# Nanobody design against an AAA+ ATPase domain-containing protein

A lysine in a loop stood out at the modelled binding site of the target, an AAA+ ATPase domain-containing protein. It was the one positively charged residue on a surface made largely of the alanines and leucines of a helix and an adjacent strand. All structures and effects described here were predicted, and none rests on a binding measurement.

Target sequence: MFTGTNTYIATSALQQAVNAAIVLEKPLLIKGEPGTGKTLLAQELANSLDTELIQWHIKSTTKAQQGLYEYDAVSRLRDSQLGDSRVNDVNNYIVKGKLWQAFEAAKRPVLLIDEIDKADIEFPNDLLLELDKMEFHVYETQQQVKAQIRPIVIITSNNEKEL

Starting nanobody (VHH): EVQLVESGGGLVQAGGSLRLSCAASGFTFSIAIMYWYRQAPGKEREWVAAIDDRGITVYADSVKGRFTISRDNSKNTVYLQMNSLKPEDTAVYYCNVNRGRRVIVLDDYWGQGTQVTVSS

Computed backbone of the complex, before any changes:
Amino acid sequence: MFTGTNTYIATSALQQAVNAAIVLEKPLLIKGEPGTGKTLLAQELANSLDTELIQWHIKSTTKAQQGLYEYDAVSRLRDSQLGDSRVNDVNNYIVKGKLWQAFEAAKRPVLLIDEIDKADIEFPNDLLLELDKMEFHVYETQQQVKAQIRPIVIITSNNEKEL
Amino acid sequence: EVQLVESGGGLVQAGGSLRLSCAASGFTFSIAIMYWYRQAPGKEREWVAAIDDRGITVYADSVKGRFTISRDNSKNTVYLQMNSLKPEDTAVYYCNVNRGRRVIVLDDYWGQGTQVTVSS
Repeated sequence: MFTGTNTYIATSALQQAVNAAIVLEKPLLIKGEPGTGKTLLAQELANSLDTELIQWHIKSTTKAQQGLYEYDAVSRLRDSQLGDSRVNDVNNYIVKGKLWQAFEAAKRPVLLIDEIDKADIEFPNDLLLELDKMEFHVYETQQQVKAQIRPIVIITSNNEKEL
Repeated sequence: EVQLVESGGGLVQAGGSLRLSCAASGFTFSIAIMYWYRQAPGKEREWVAAIDDRGITVYADSVKGRFTISRDNSKNTVYLQMNSLKPEDTAVYYCNVNRGRRVIVLDDYWGQGTQVTVSS
């Protein structure tokens, strides 16, 4: 049960919301002004659980697919035209996103999705669908990625808008 | 406006049972996550149990195996069946709602509470 740390004082309500999120395996949404300690909570929770913190900072152009992976087709085409043997392994051109990193972590990680309100209106729903599925397909490698345990997800927003 | 009304508290001897109810209104009950909390005199409010929209339940370690949370969406009511009660279960029991469909939020909507007193 998370109760805070010697460097982070959590209210009873916050402690209980964090522990409910952990046990129910649902994301915790924290609203508030910038600089109110929301990122610190995620770090202190990860420290308390002796697990890694994976941080995904959201921008206005961020799409849910970028959380899975990106395929660098341009570099692969260039390398193919140059005769570079790296093209023989398509994995050299796959960049893992933050959701992929969280899904493959050996110990249940804390995933911080920071400032979700900056993304477009579609992003929160797309993100939640990917988190709920816990698996996805990498078309370029025909690989299926599947999490063994749902990450502990903390979502921050500077907007009181509901998800 | 969200309203949560707890009932069913009372005085019971150790080893006894009580069933608490929380009648809810002012929100879409069927998609909400419902909680029971308790607060003993001089102590901070502590979480007891939760039930989500799919009926998945979770309990604090101190009550696991003795307490059962359930819901009836047709009556907009959540229940807490408390068995094998101990004096340390003495507290005011509160109902609380998380109205986020797919996320947990910090939510200020609480009922008035119902007193449970367990005598030895």

Residues were numbered sequentially along each chain, not by an antibody scheme. In the starting model, all three binding loops (CDRs) touched the target. I33 in CDR1 and D52 in CDR2 lay against the target lysine, K26, and binder D53 formed a salt bridge with it. Binder Y35, Y37 and V58 met the target helix, while CDR3 residues 102 to 106 ran alongside the strand. This nanobody was the first lead, and each design was made from and compared with the current lead.

1. The replacements D52S and I104Y had a strongly negative predicted effect. In the lead, I104 sat among target A17, A20, A21, K26 and L28, with its backbone hydrogen-bonded to those of P27 and L29. The new design could not be placed reliably on the target. Tyrosine may have been too large for that recess, although shortening D52 beside target K26 could also have contributed.

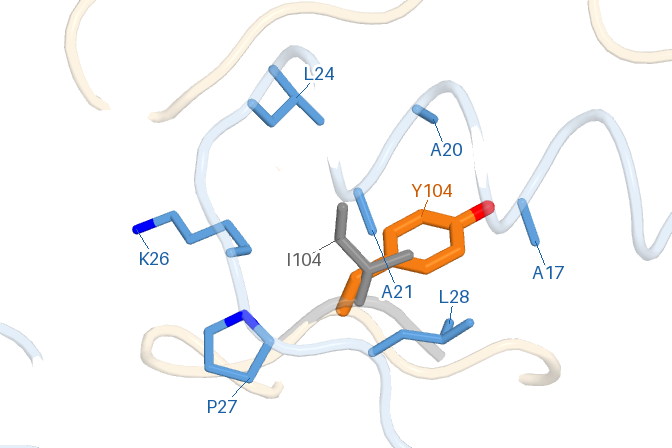
I104Y near target A17, A20, A21 and L28, with the old side chain in gray, the new one in orange and target residues in blue. Only one of the repeated predictions is pictured each time, with dashes for its possible hydrogen bonds; a bond that most other predictions lack is treated as absent in the text.

2. When D52S was combined with R99L in CDR3, the predicted effect was strongly negative. D52 had rested against target K26, whereas R99 had made no consistent contact. No dependable binding arrangement emerged, so the cause remained open. Serine may have given the lysine less support, or leucine may have altered the shape of CDR3.

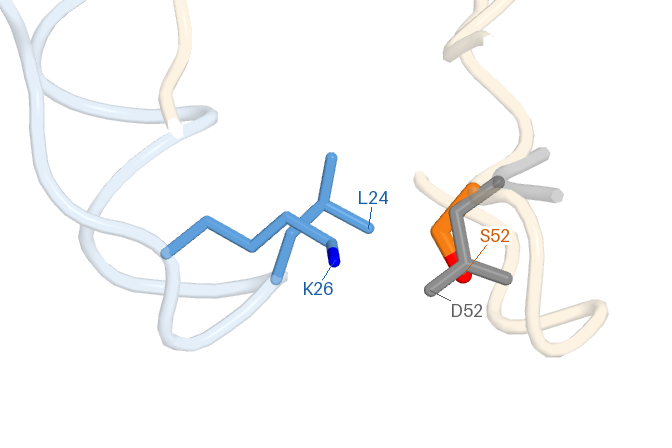
D52S beside target L24 and K26.

3. V58I in CDR2 and L106Y in CDR3 gave a negative predicted effect. V58 had touched target V23 and L24, and L106 had touched target L14 toward the other end of the helix. Both replacements added bulk at nonpolar contacts, which may have spoiled the fit, but the new complex was too uncertain to show this.

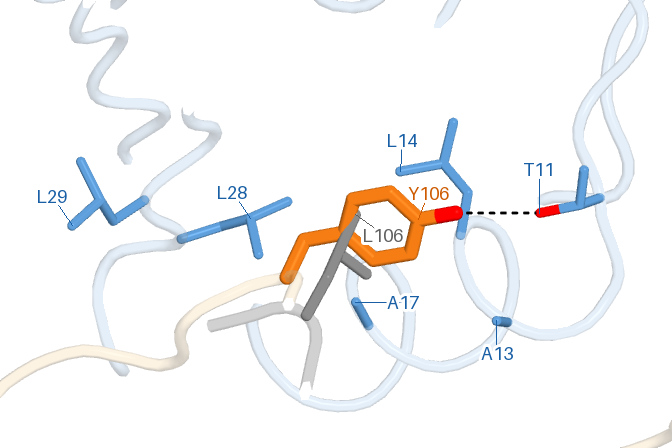
L106Y with target A13, L14, A17 and L29.

4. For R54L in CDR2 with I104P, the predicted effect was negative and large. R54 had no stable target partner, while I104 had engaged the target through both side chain and backbone. The model found no convincing placement for the design. Proline lacks a backbone amide hydrogen and could have disrupted the pairing with target P27 and L29, though it was not tested alone.

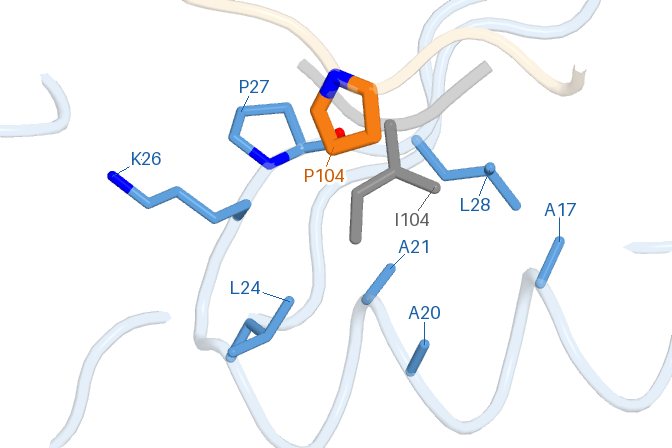
I104P among target A17, A20, A21, P27 and L28.

5. A design carrying D53S and R54S had a negative predicted effect. Serine could not reproduce the salt bridge between D53 and target K26, and the binder's position became uncertain. Loss of that charge pair was a plausible cause, although an indirect role for R54 could not be excluded.

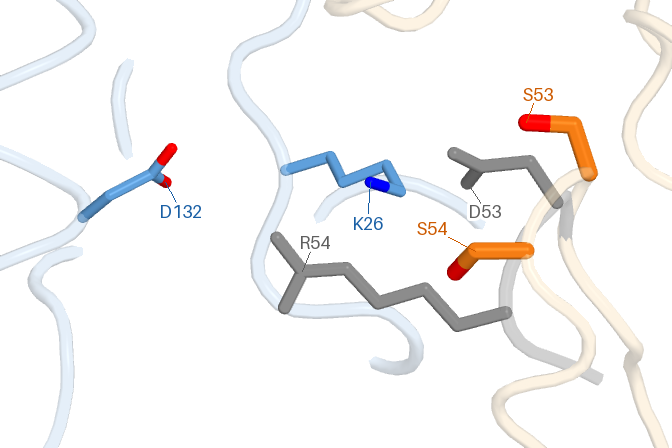
D53S and R54S with target K26 and D132.

6. The predicted effect of R101G and V103I, both in CDR3, was positive. R101 had only grazed target K26, whereas G101 formed a backbone hydrogen bond with it. I103 kept the valine's contacts with target L29 and L128 but not P27, and binder R102 lost its hydrogen bond to target N125. Removing a positive charge near the lysine and freeing the backbone may have helped, but the two replacements were not separated. This design became the current lead.

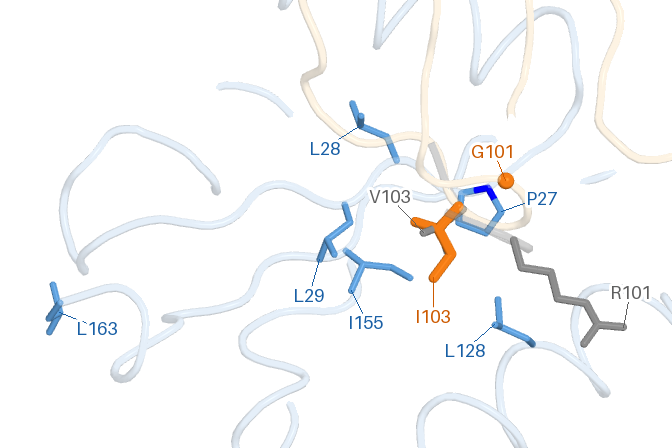
R101G and V103I with target P27, L29, L128 and L163.

7. D53E and V58Y together produced a strongly positive predicted effect. E53 preserved the salt bridge to target K26 with a longer side chain. V58 had touched only target V23 in the current lead, while Y58 covered both V23 and L24. Broader coverage of the helix, a better-placed charge or both may have outweighed the loss of the hydrogen bond from binder G101 to the lysine. Both replacements were carried forward.

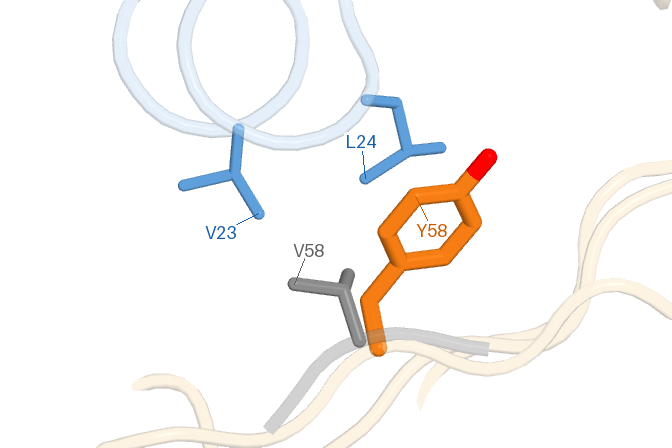
V58Y beside target V23 and L24.

8. With Y58R and I103R, the predicted effect was strongly negative. R58 still lay against target V23 and L24 and added a hydrogen bond to the V23 backbone. I103 had reached target L29, L128 and L163, but R103 retained only L29. Charged side chains were probably a poor match for these nonpolar patches, despite the added bond.

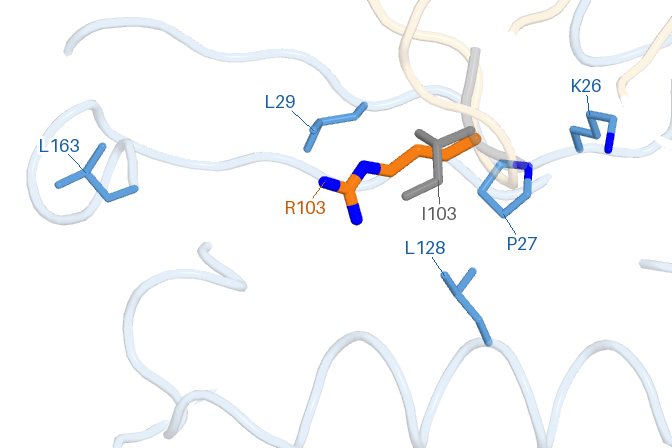
I103R with target K26, P27, L29, L128 and L163.

9. Introducing I33P and R54W had a large negative predicted effect. I33 had contacted target L24 and K26, and R54 had sat close to the like charge of that lysine. Although tryptophan removed this possible repulsion, no reliable complex was obtained. Proline may have distorted CDR1, or the large ring may have crowded the site.

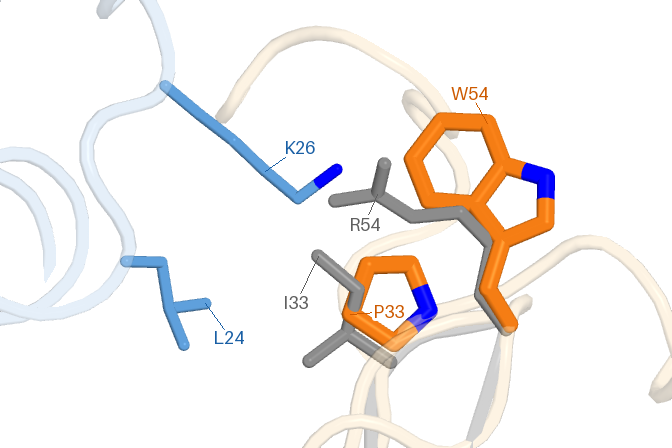
I33P and R54W near target L24 and K26.

10. The CDR3 replacements V105Y and L106A were strongly negative in predicted effect. Y105 kept the valine's contact with target L29 and also reached K31 and E162. A106 gained a backbone hydrogen bond with target L29, and binder G101 regained its bond to target K26, but the packing of L106 against target L14 and A17 disappeared. The added contacts may have been worth less than the leucine's hydrophobic fit.

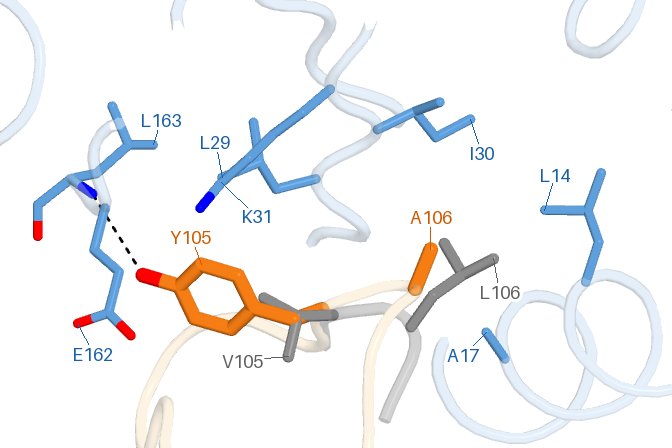
V105Y and L106A with target L14, A17, L29, K31 and E162.

11. G100D, paired with a return to valine through I103V, gave a positive predicted effect. Neither glycine nor aspartate at position 100 touched the target consistently. V103 lay against target P27 and L29, giving up L128 and L163. Hydrogen bonds returned from binder G101 to target K26 and from binder R102 to target N125, while binder D52 lost a salt bridge to the lysine and binder W110 lost contact with target Q16. CDR3 may have settled more favorably, through either replacement or both. This design became the current lead.

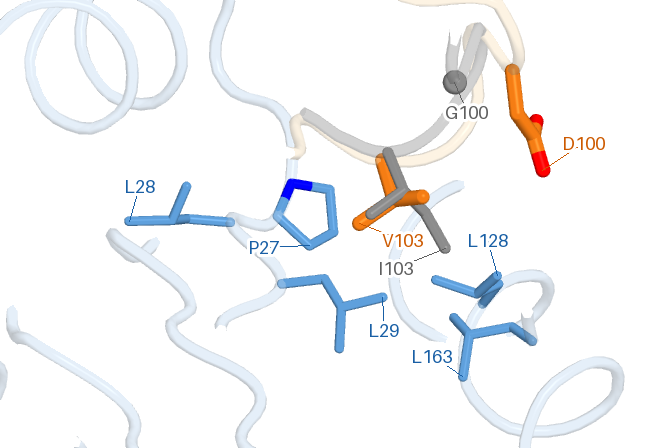
G100D and I103V with target P27, L29, L128 and L163.

12. The predicted effect of I104N with L106T was strongly negative. N104 touched only target L29, having lost both the isoleucine's recess and its backbone pairing, and T106 no longer held target L14 or A17. Binder V103 now contacted target A17 and A21, and the hydrogen bonds from binder G101 and R102 were lost. The polar side chains apparently failed to hold CDR3 in place on this hydrophobic surface.

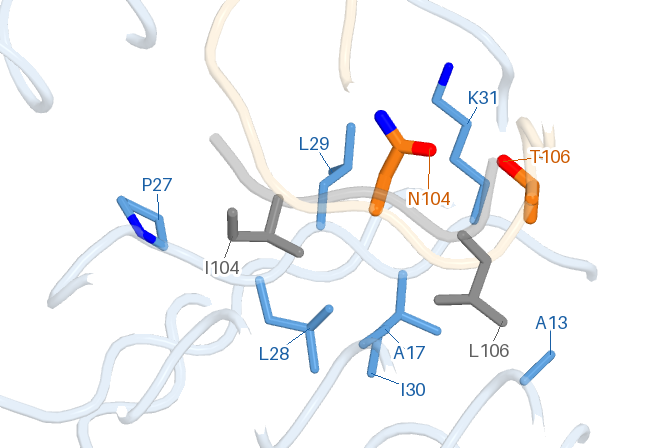
I104N and L106T with target A17, P27, L28 and L29.

13. For Y35F in CDR1 with V103I, the predicted effect was roughly neutral, and the current lead was retained. F35 contacted target A20 and L24 as tyrosine had, suggesting that the ring mattered more than its hydroxyl. I103 kept target P27 and L29 and added L128. Both conservative replacements appeared to be tolerated, unless their effects cancelled.

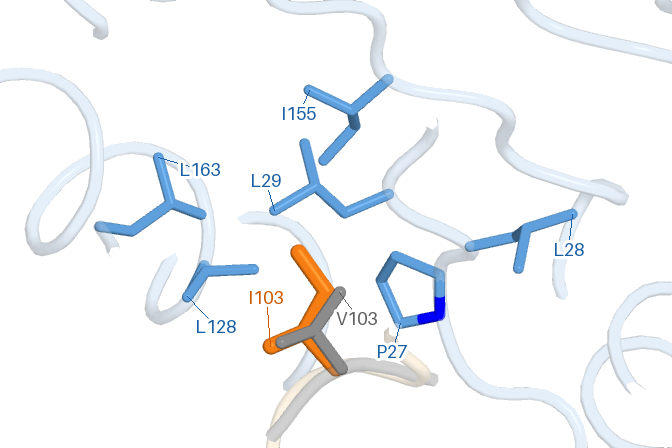
V103I near target P27, L29 and L128.

14. Y58L and I104V resulted in a strongly negative predicted effect. The binder shifted on the target, and V104 touched only target L29, without the former backbone pairing. L58 met target A20 and V23 instead of V23 and L24. Binder I33, Y35 and Y37 lost their respective contacts with target L24, A20 and Q16, while binder W47, D52 and R54 made new ones. The smaller side chains, though hydrophobic, may have filled the original interface too poorly to maintain it.

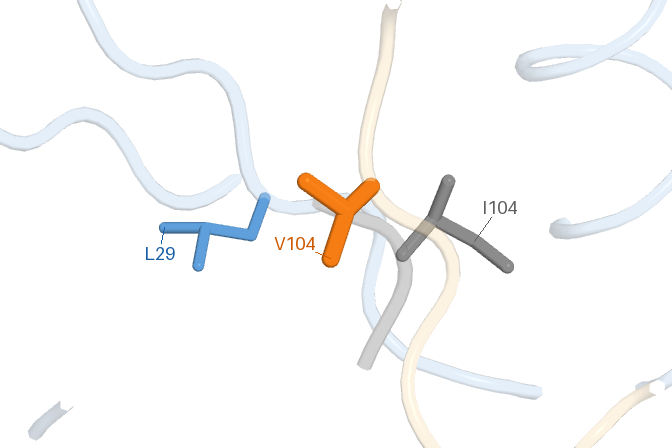
I104V with target L29, the old binder superimposed on the new pose.

15. Combining D52W with Y58L had a large negative predicted effect. W52 stayed against target K26 but lacked the aspartate's complementary charge, and L58 kept target L24 while losing V23. Binder I33, Y35 and Y37 again lost helix contacts, as framework E44 and R45 reached target S12 and binder W47 reached target Q16. The resemblance to design 14 suggested that the ring at position 58 helped orient the binder.

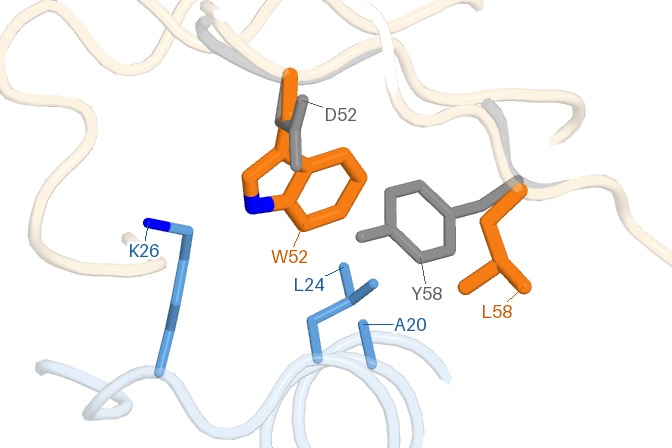
D52W and Y58L with target A20, L24 and K26, the old binder superimposed on the new pose.

16. In the design with Y35V and R54F, the predicted effect was strongly negative. Y35 had rested on target A20 and L24, and R54 formed a salt bridge with target D132 in the current lead. Neither new residue kept a stable contact. Valine was probably too short to reach the helix, and phenylalanine had no charge to pair with the aspartate.

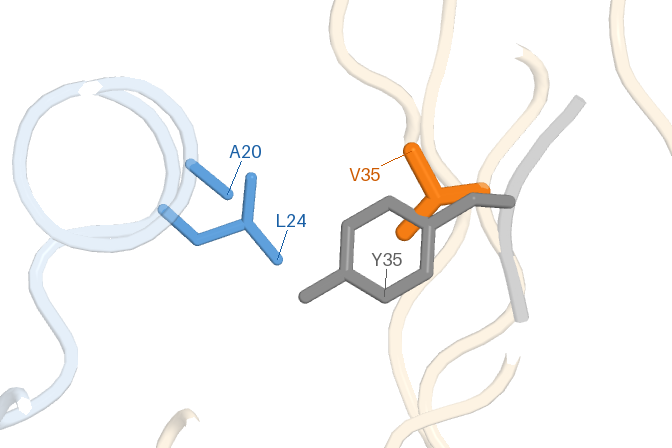
Y35V beside target A20 and L24.

17. E53Y and Y58I had a negative predicted effect. Y53 exchanged the salt bridge to target K26 for a hydrogen bond and packing, while I58 touched target A20 as well as V23 and L24. Binder W47, D52 and R54 gained contacts, but binder I33, Y35 and Y37 lost theirs with target K26, A20 and Q16, respectively. The missing charge pair, the rearrangement along the helix or both could have been responsible.

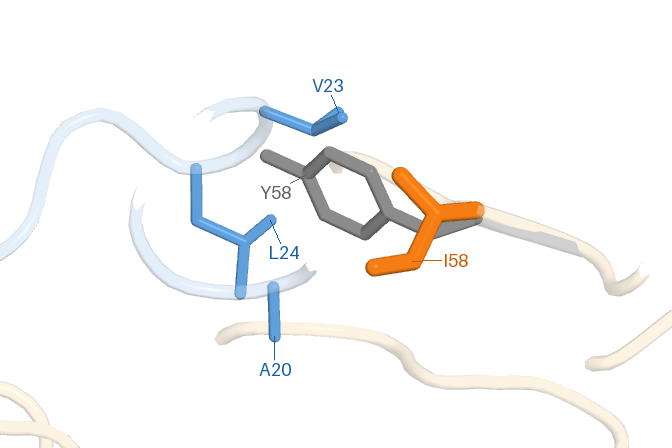
Y58I with target A20, V23 and L24, the old binder superimposed on the new pose.

The best design overall was design 11, which differed from the start by D53E, V58Y, G100D and R101G. Their combined predicted effect was strongly positive, and the interface was modelled with confidence.

Final nanobody: EVQLVESGGGLVQAGGSLRLSCAASGFTFSIAIMYWYRQAPGKEREWVAAIDERGITYYADSVKGRFTISRDNSKNTVYLQMNSLKPEDTAVYYCNVNRDGRVIVLDDYWGQGTQVTVSS

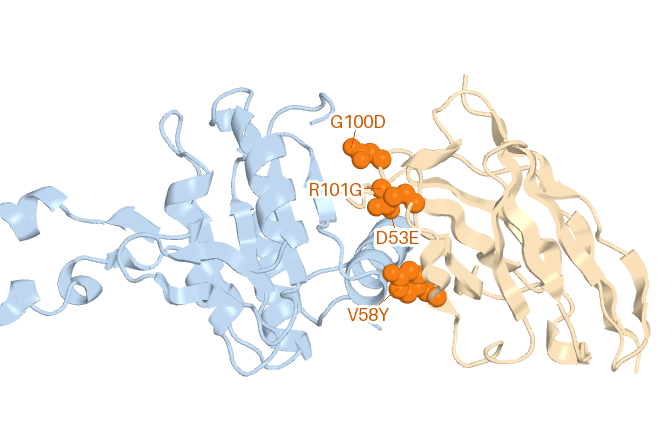
The final complex, with the target in pale blue, the binder in pale orange and the side chains that differ from the start as orange spheres.

Because replacements were made in pairs, the preferences at individual positions remained inferences. The predictions favored a hydrophobic CDR3 segment lying along the target strand. At its center, I104 filled the recess around target A17, A20, A21 and L28 and paired its backbone with P27 and L29. It was flanked by valine or isoleucine at 103, valine at 105 and leucine at 106. Along the target helix, the favored binder residues were I33, an aromatic ring at 35, the unvaried Y37 and tyrosine at 58. Around target K26, the predictions favored acidic side chains at binder positions 52 and 53 and glycine at 101, with binder R54 and R102 supplying polar contacts to target D132 and N125.

The predictions disfavored designs that changed the size or polarity of I104 or L106, put proline at 33 or 104, placed arginines on the nonpolar patches, removed the rings at 35 or 58, or gave up the acidic groups beside the target lysine. New contacts elsewhere did not compensate when the central hydrophobic packing was lost.